The surface covered by the binder lies on an arginine decarboxylase from Candidatus Methanollivieraceae. It combines strands bearing aromatic and small side chains with a neighbouring helix rich in charged residues. The binder is a 67-residue minibinder that meets it with two helices and their connecting loop.

Target sequence: MYKLMIPKKFFVTSGKAINAISELNAFDEALLNARIGDQNLVPVSSILPVSIEKIDHVEIPMGAITHCILSQMKGVGEKTISAGLSYTFNEEGGGYVAEVHGYTNKEDAKDLLDRRIEEMARRRDKKVKEIFYVVEELHIPLNHYGACVAAIIFI

Starting binder: QDREEKFRLILQAMDLIDELHRAFGLDENPAYQALVDRFVAAKNNPDVTVEELREIVEELEAMLAAQ

The predicted pose of the binder on its target:
Amino acid sequence: MYKLMIPKKFFVTSGKAINAISELNAFDEALLNARIGDQNLVPVSSILPVSIEKIDHVEIPMGAITHCILSQMKGVGEKTISAGLSYTFNEEGGGYVAEVHGYTNKEDAKDLLDRRIEEMARRRDKKVKEIFYVVEELHIPLNHYGACVAAIIFI
Amino acid sequence: QDREEKFRLILQAMDLIDELHRAFGLDENPAYQALVDRFVAAKNNPDVTVEELREIVEELEAMLAAQ
Repeated sequence: MYKLMIPKKFFVTSGKAINAISELNAFDEALLNARIGDQNLVPVSSILPVSIEKIDHVEIPMGAITHCILSQMKGVGEKTISAGLSYTFNEEGGGYVAEVHGYTNKEDAKDLLDRRIEEMARRRDKKVKEIFYVVEELHIPLNHYGACVAAIIFI
Repeated sequence: QDREEKFRLILQAMDLIDELHRAFGLDENPAYQALVDRFVAAKNNPDVTVEELREIVEELEAMLAAQ
């Protein structure tokens, strides 16, 4: 029998960090600041299930296999980076998630997220009524590494 | 029209930079870092031209192809 996993709840979270030693240390710290640093994250694509409920952040046990939609950006200074997600719900249930990351500020990241999520909806003959965001922006100082993460965590 | 094409080129450049990050470390190649800096400056310039963005994308594509 083939078992399908359909998440019923999600929360959103984000984090960022600056680190003088390495991009990996910055990224690890960004995950810890988002309170998802001690889990085994399994990124999935970009679809919200029908009847999914948004909840407040819940603590996830260390090492738990944790399905998520993840945006991440690692960079080097002196530059600004962002990582972000946008999401929307169909009137019929379910929804879509768009992702962006790069050397960009939050305002431009949101504009890109709007365009991407509107195209996803258009391809499916859906109208976008309201768009929600989780976006991190970070200015990285000279001679430092930085990381931003933004995530939708499925429960 | 030009706004739409600039937007498309910016998105394309961002994707290419992400791919090049896997080929180079963030600080391992001065030419890569200079091109990232040039892209950031162009993106932040309200008077940037479509031609300038195309040139940046072409240089990013050439750098990726040389890997």

All structures and effects described here come from computation, not from experiment. At the start, the binder's first helix runs past target R115, L112, R116, T104 and H101. Its loop lies against target E23 and Y145, and its second helix reaches target K79, Y103 and D108. Each variant is built on the working design, the best one so far, and compared with it.

Our calculations indicate that L11F + D15L + D37P strongly disfavors complex formation. Binder L11 and D15 originally meet target R116, through packing and a salt bridge respectively, while binder D37 pairs with target K79. The variant cannot be placed reliably. Removing two salt bridges and putting proline in a helix are both plausible causes.

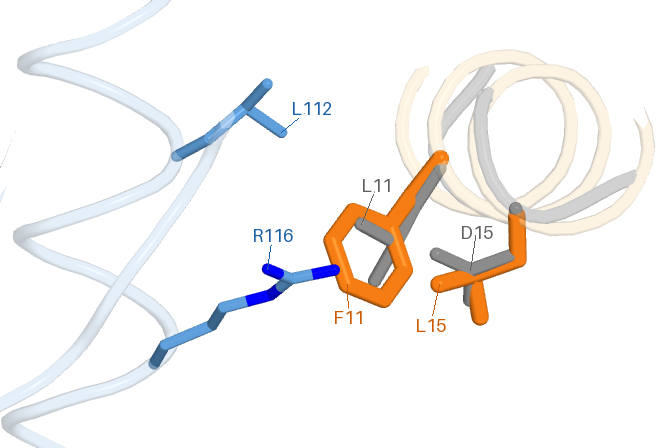
L11F and D15L overlaid on the earlier pose near target L112 and R116, with old side chains gray, new ones orange and target residues blue. Each close-up shows one of several predicted models, with close polar atoms joined by dashes; only those that persist from model to model count as bonds in the text.

The model suggests that F7T + H21Y leaves affinity lower than before. Binder Y21 keeps the hydrogen bond to target E23 and adds packing against it and K74. However, the small, polar T7 loses the phenylalanine's contacts with target L112 and R115, which may outweigh that gain.

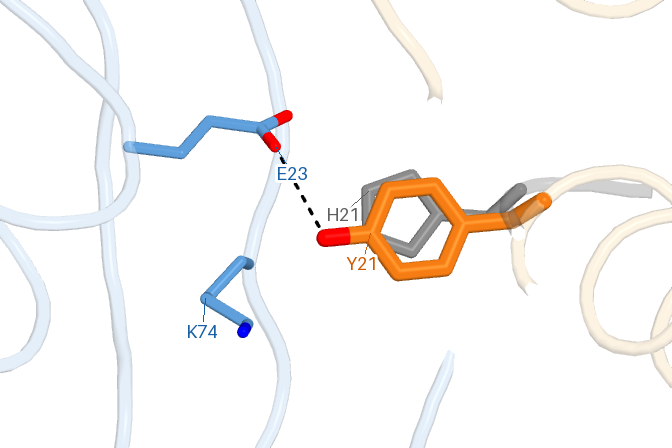
H21Y beside target E23 and K74.

Engineered into the working design, D18R + K43T is predicted to loosen binding greatly. Binder D18 had hydrogen-bonded to target H101, and binder K43 had engaged target T104 and D108. No dependable pose emerges, so the cost of reversing one charge cannot be separated from that of removing the other.

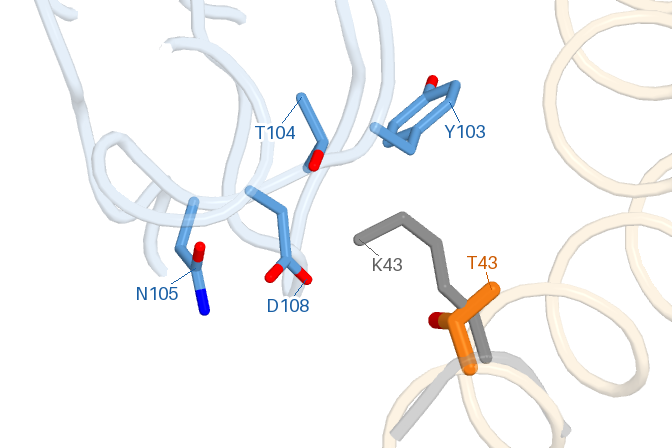
K43T overlaid on the earlier pose near target Y103, T104 and D108.

Judged against the working design, the modelled hold of F7L + A23K is firmer. Binder L7 still rests on target R115 but no longer on L112, and binder K23 makes no lasting contact. In the binder's loop, E28 takes over the hydrogen bond to target Y145 from D27, and L26 loses packing. These contacts do not explain the gain. Both substitutions enter the working design.

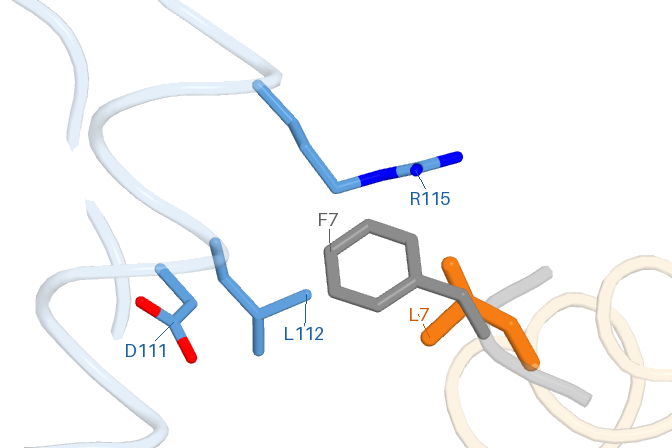
F7L beside target D111, L112 and R115.

Our calculations indicate that L26I + D27E is roughly neutral toward complex formation. Neither side chain at binder position 26 holds a steady contact here, and either acid at 27 sits close to the like charge of target E23. With the loop's chemistry little changed, the working design stays.

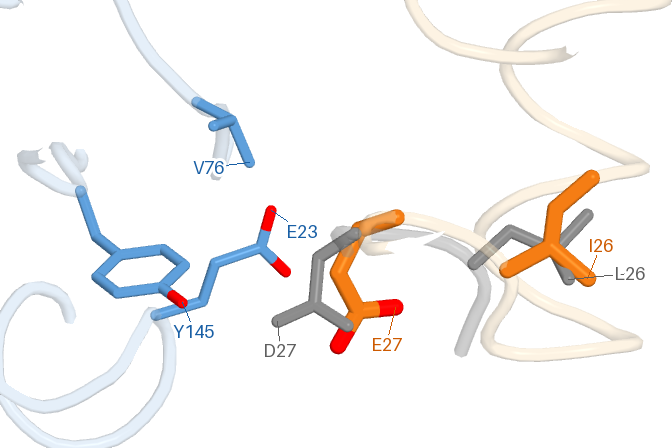
D27E and L26I near target E23, V76 and Y145.

The model suggests that E4Y + L7K + I17A leaves affinity far lower. Binder K7 forms salt bridges with target D108 and D111, but Y4 gives up the bridge to target R115 and A17 no longer reaches target Y103. The binder shifts, and its H21 loses the hydrogen bond to target E23. New charge pairs apparently cannot make up for these losses.

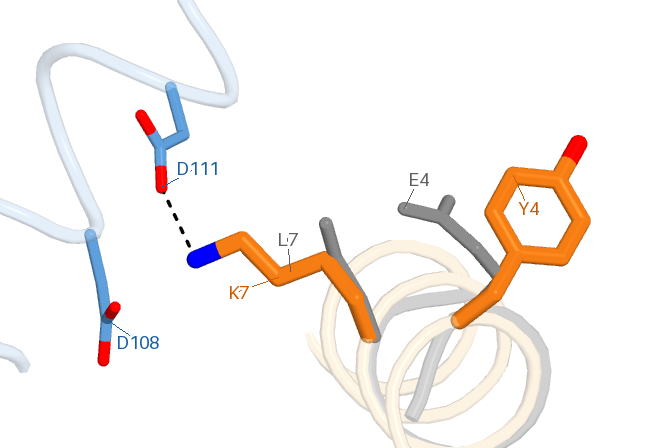
L7K and E4Y, with the old binder overlaid on the new pose, near target D108 and D111.

Introducing R8D + F24L + K43G tightens predicted binding. Binder position 8 goes from no steady contact to a salt bridge with target R115, as suits an acid facing arginine, and binder R3 now pairs with target D111. Position 24 stays out of contact, while G43 surrenders the lysine's bonds to target T104 and D108. The new pairing may compensate, though no substitution is tested alone. All three are carried forward.

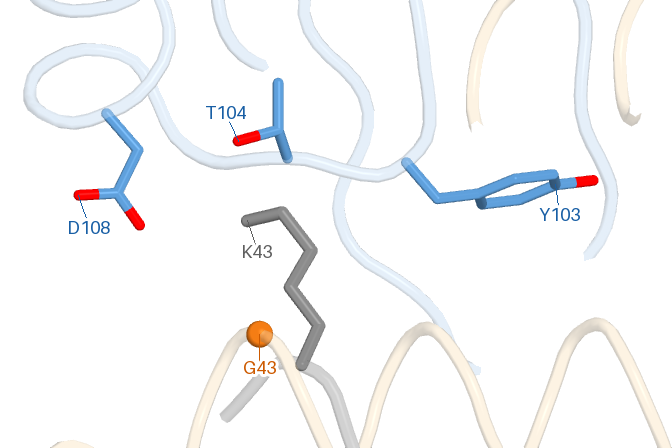
K43G near target Y103, T104 and D108.

With Q1S + I10M + L11G, the computed hold on the target is firmer. Binder residue 1 remains free, and M10 lies against target D108 where isoleucine touched L112. G11 only grazes target L112 and R116, yet binder R3 gains a bridge to target D108, and binder L7 settles against target D111 and R115. Less bulk at 11 may let the helix seat better. This becomes the working design.

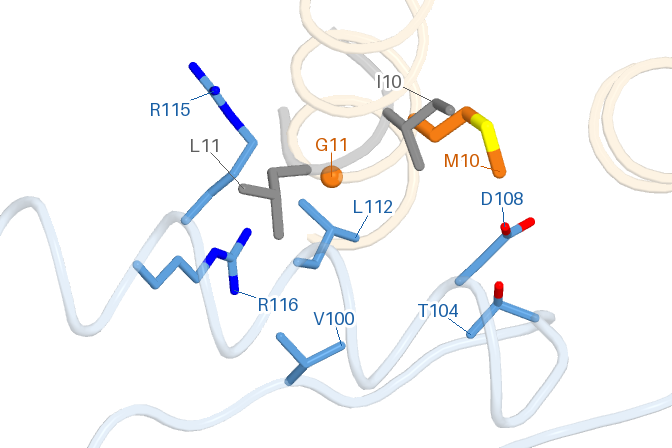
L11G and I10M near target D108, L112, R115 and R116.

Our calculations indicate that M14W + L26T strongly disfavors the complex. Binder M14 had rested on target G102 and T104, and binder L26 on target E23, V76 and Y145. The variant has no reliable placement. Tryptophan may be too large for the first site, or threonine too small and polar for the second.

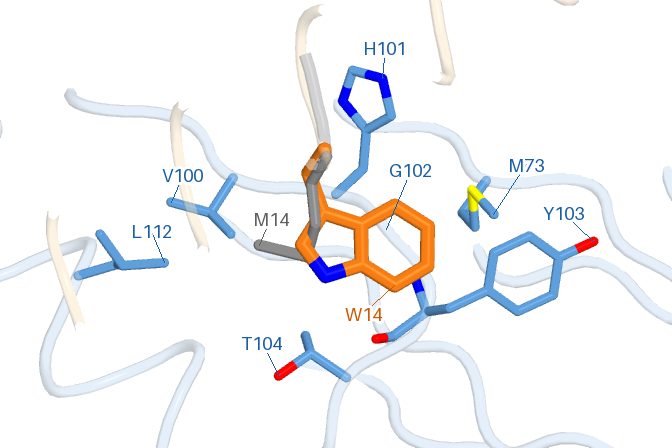
M14W overlaid on the earlier pose near target V100, G102, T104 and L112.

The model suggests that M14F + R38Q leaves affinity about where it was. Binder F14 extends the methionine's contacts to target V100 and L112, while position 38 stays off the interface. Binder F39 loses its packing on target Y103, which may offset the ring's wider reach. Neither substitution is adopted.

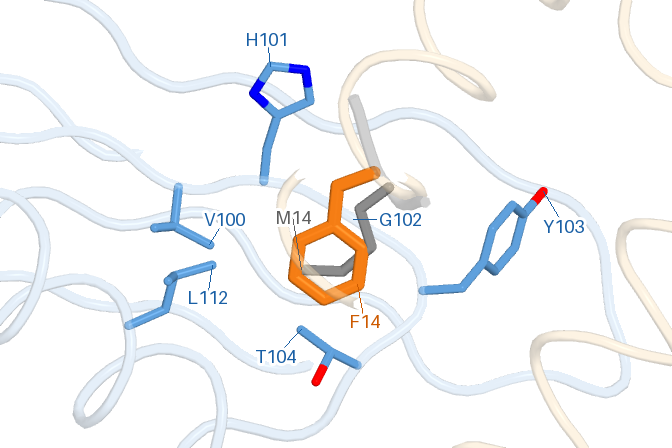
M14F among target V100, G102, T104 and L112.

Built into the working design, S1Q + M14Y + L26I loosens predicted binding sharply. Binder residue 1 still touches nothing. Y14 covers the same target residues as phenylalanine and adds a hydrogen bond to target T104, but I26 lacks leucine's contact with target V76. Binder R3 and M10 both let go of target D108, so accommodating the hydroxyl may disturb the helix.

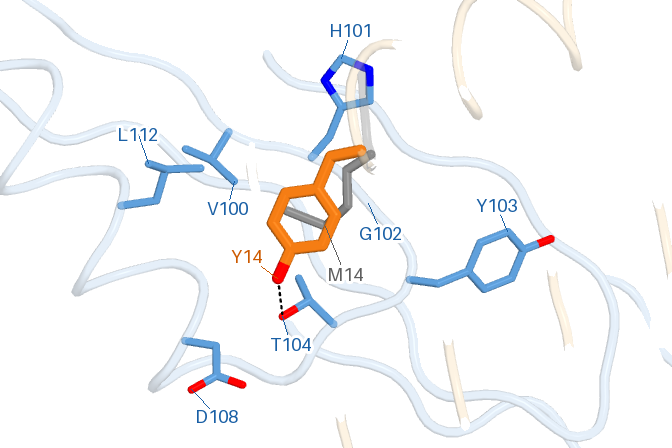
M14Y among target V100, G102, T104, D108 and L112.

Against the working design, the modelled grip of M14V + R38Q is looser. Binder V14 only brushes target V100, H101 and T104, and binder R3 and E4 lose salt bridges to target D108 and R115. Because R38Q also accompanied M14F, this comparison isolates position 14: valine does worse than phenylalanine, probably because it is too short to fill the space.

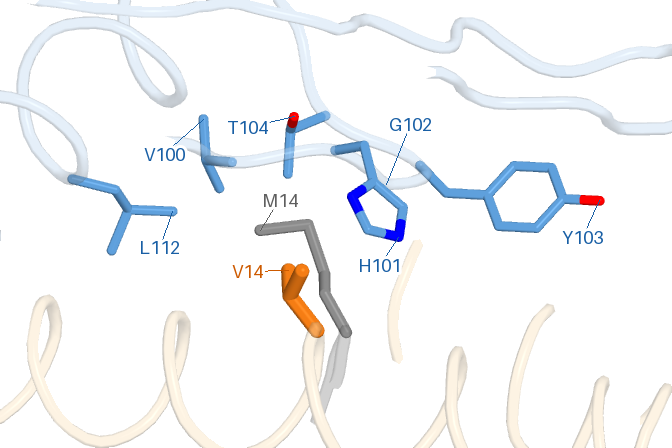
M14V near target V100, H101 and T104.

Our calculations indicate that M10I + M14Y weighs heavily against complex formation. The replaced methionines had packed against target D108, G102 and T104, and no trustworthy pose remains. Isoleucine served at binder position 10 in earlier working designs, so suspicion falls more on tyrosine.

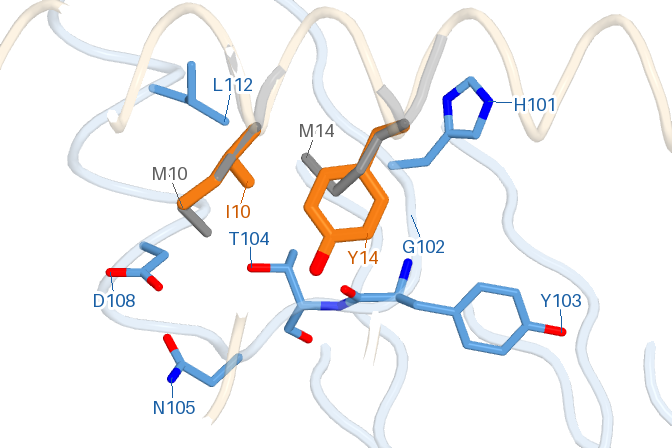
M14Y and M10I overlaid on the earlier pose near target G102, T104, D108 and L112.

The model suggests that L7R + M14Y + L26V leaves affinity much lower. Arginine replaces a binder leucine lying against target D111 and the positively charged R115, and valine shortens the loop side chain that reached target V76 and Y145. With tyrosine also present and the pose uncertain, blame cannot be assigned.

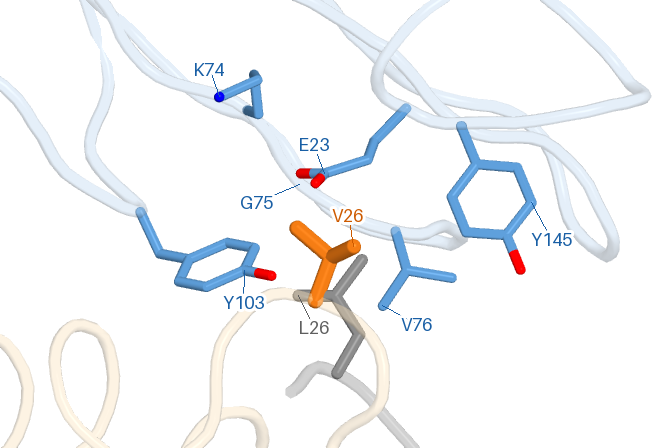
L26V near target E23, V76 and Y145.

Placed in the working design, L7Y + M14T + I17F is expected to weaken binding severely. It enlarges the binder side chains facing target R115 and Y103 and shrinks the one over target G102. The model finds no convincing pose, perhaps because the helix no longer matches the contours of the surface.

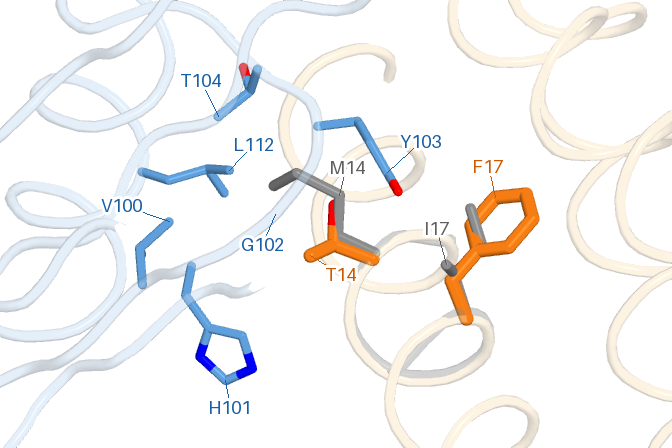
M14T and I17F overlaid on the earlier pose near target G102, Y103 and T104.

Compared with the working design, G11Q + M14Y has a far looser predicted hold. Glutamine adds bulk where binder G11 skimmed target L112 and R116, and the complex cannot be modelled with confidence. Every variant with Y14 has fared much worse, which implicates tyrosine, although it never appears alone.

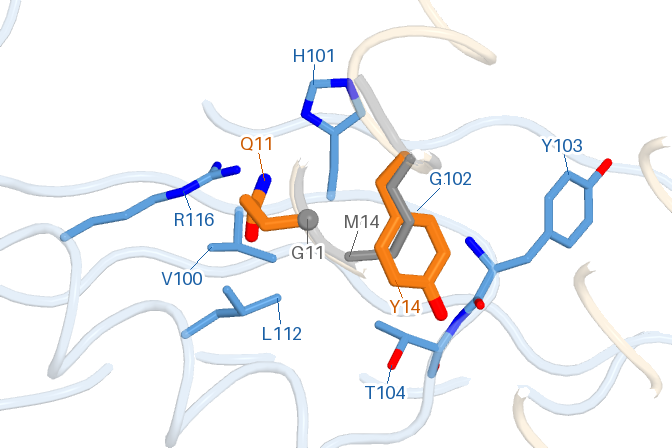
M14Y and G11Q overlaid on the earlier pose near target T104, L112 and R116.

Our calculations indicate that M14F + L26I favors complex formation. Binder F14 spreads beyond target G102 and T104 to V100, H101 and L112. Binder I26 keeps leucine's partners and adds target G75, while binder D27 hydrogen-bonds to target Y145. Each substitution appeared earlier in a neutral variant, so the benefit may depend on their combination. Both join the working design.

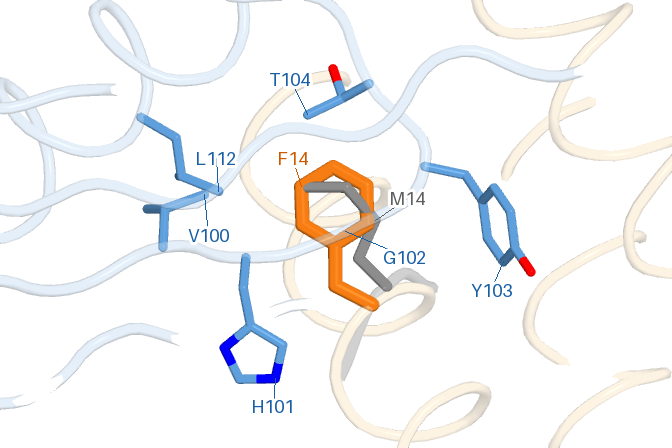
M14F among target V100, H101, G102, T104 and L112.

The model suggests that E4D + F14V + H21E leaves affinity far lower. Binder D4 retains the bridge to target R115, but V14 makes only glancing contact where the ring had packed. Binder E21 abandons target E23, which could repel it, and bonds to target Y103 instead. Binder I26 also loses part of its packing. Both the emptied space and the added acid may contribute.

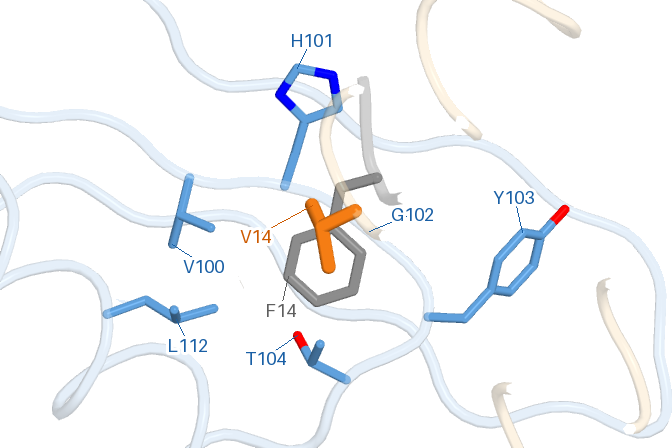
F14V near target V100, H101, G102, T104 and L112.

The best design overall is therefore the one that gained M14F + L26I. Its interface is modelled with confidence, and its predicted binding is far better than that of the starting binder.

Final binder: SDREEKLDLMGQAFDLIDELHRKLGIDENPAYQALVDRFVAAGNNPDVTVEELREIVEELEAMLAAQ

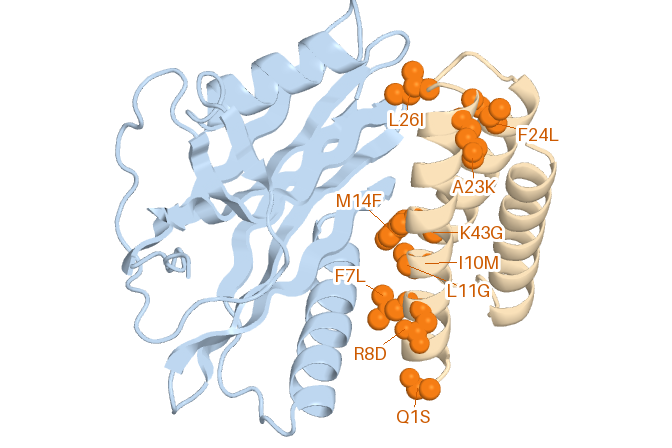
The whole final complex, with the target pale blue, the binder pale orange and side chains that differ from the start as orange spheres.

For this target, the predictions favor a hydrophobic centre flanked by complementary charges. Binder position 14 needs a sizeable nonpolar side chain over target V100, G102, T104 and L112, with phenylalanine in the best design and methionine workable. Binder I17, V36 and V40 cover target Y103, and isoleucine or leucine at 26 fits against target V76 and Y145. Along the target's helix, the favored arrangement has binder L7 and M10 for packing, glycine at 11, acids at 4 and 8 facing target R115, and arginine at 3 facing target D108 and D111. Binder D18, H21, D27 and D37 supply polar partners for target H101, E23, Y145 and K79, respectively.

The predictions argue against valine at binder position 14 and, less directly, against tyrosine, tryptophan or threonine there. Variants with polar or basic residues at 7, an acid at 21 or proline in the second helix also fare poorly, though each carries other substitutions. A new hydrogen bond or salt bridge is no assurance of a predicted gain when packing or pairing is lost elsewhere.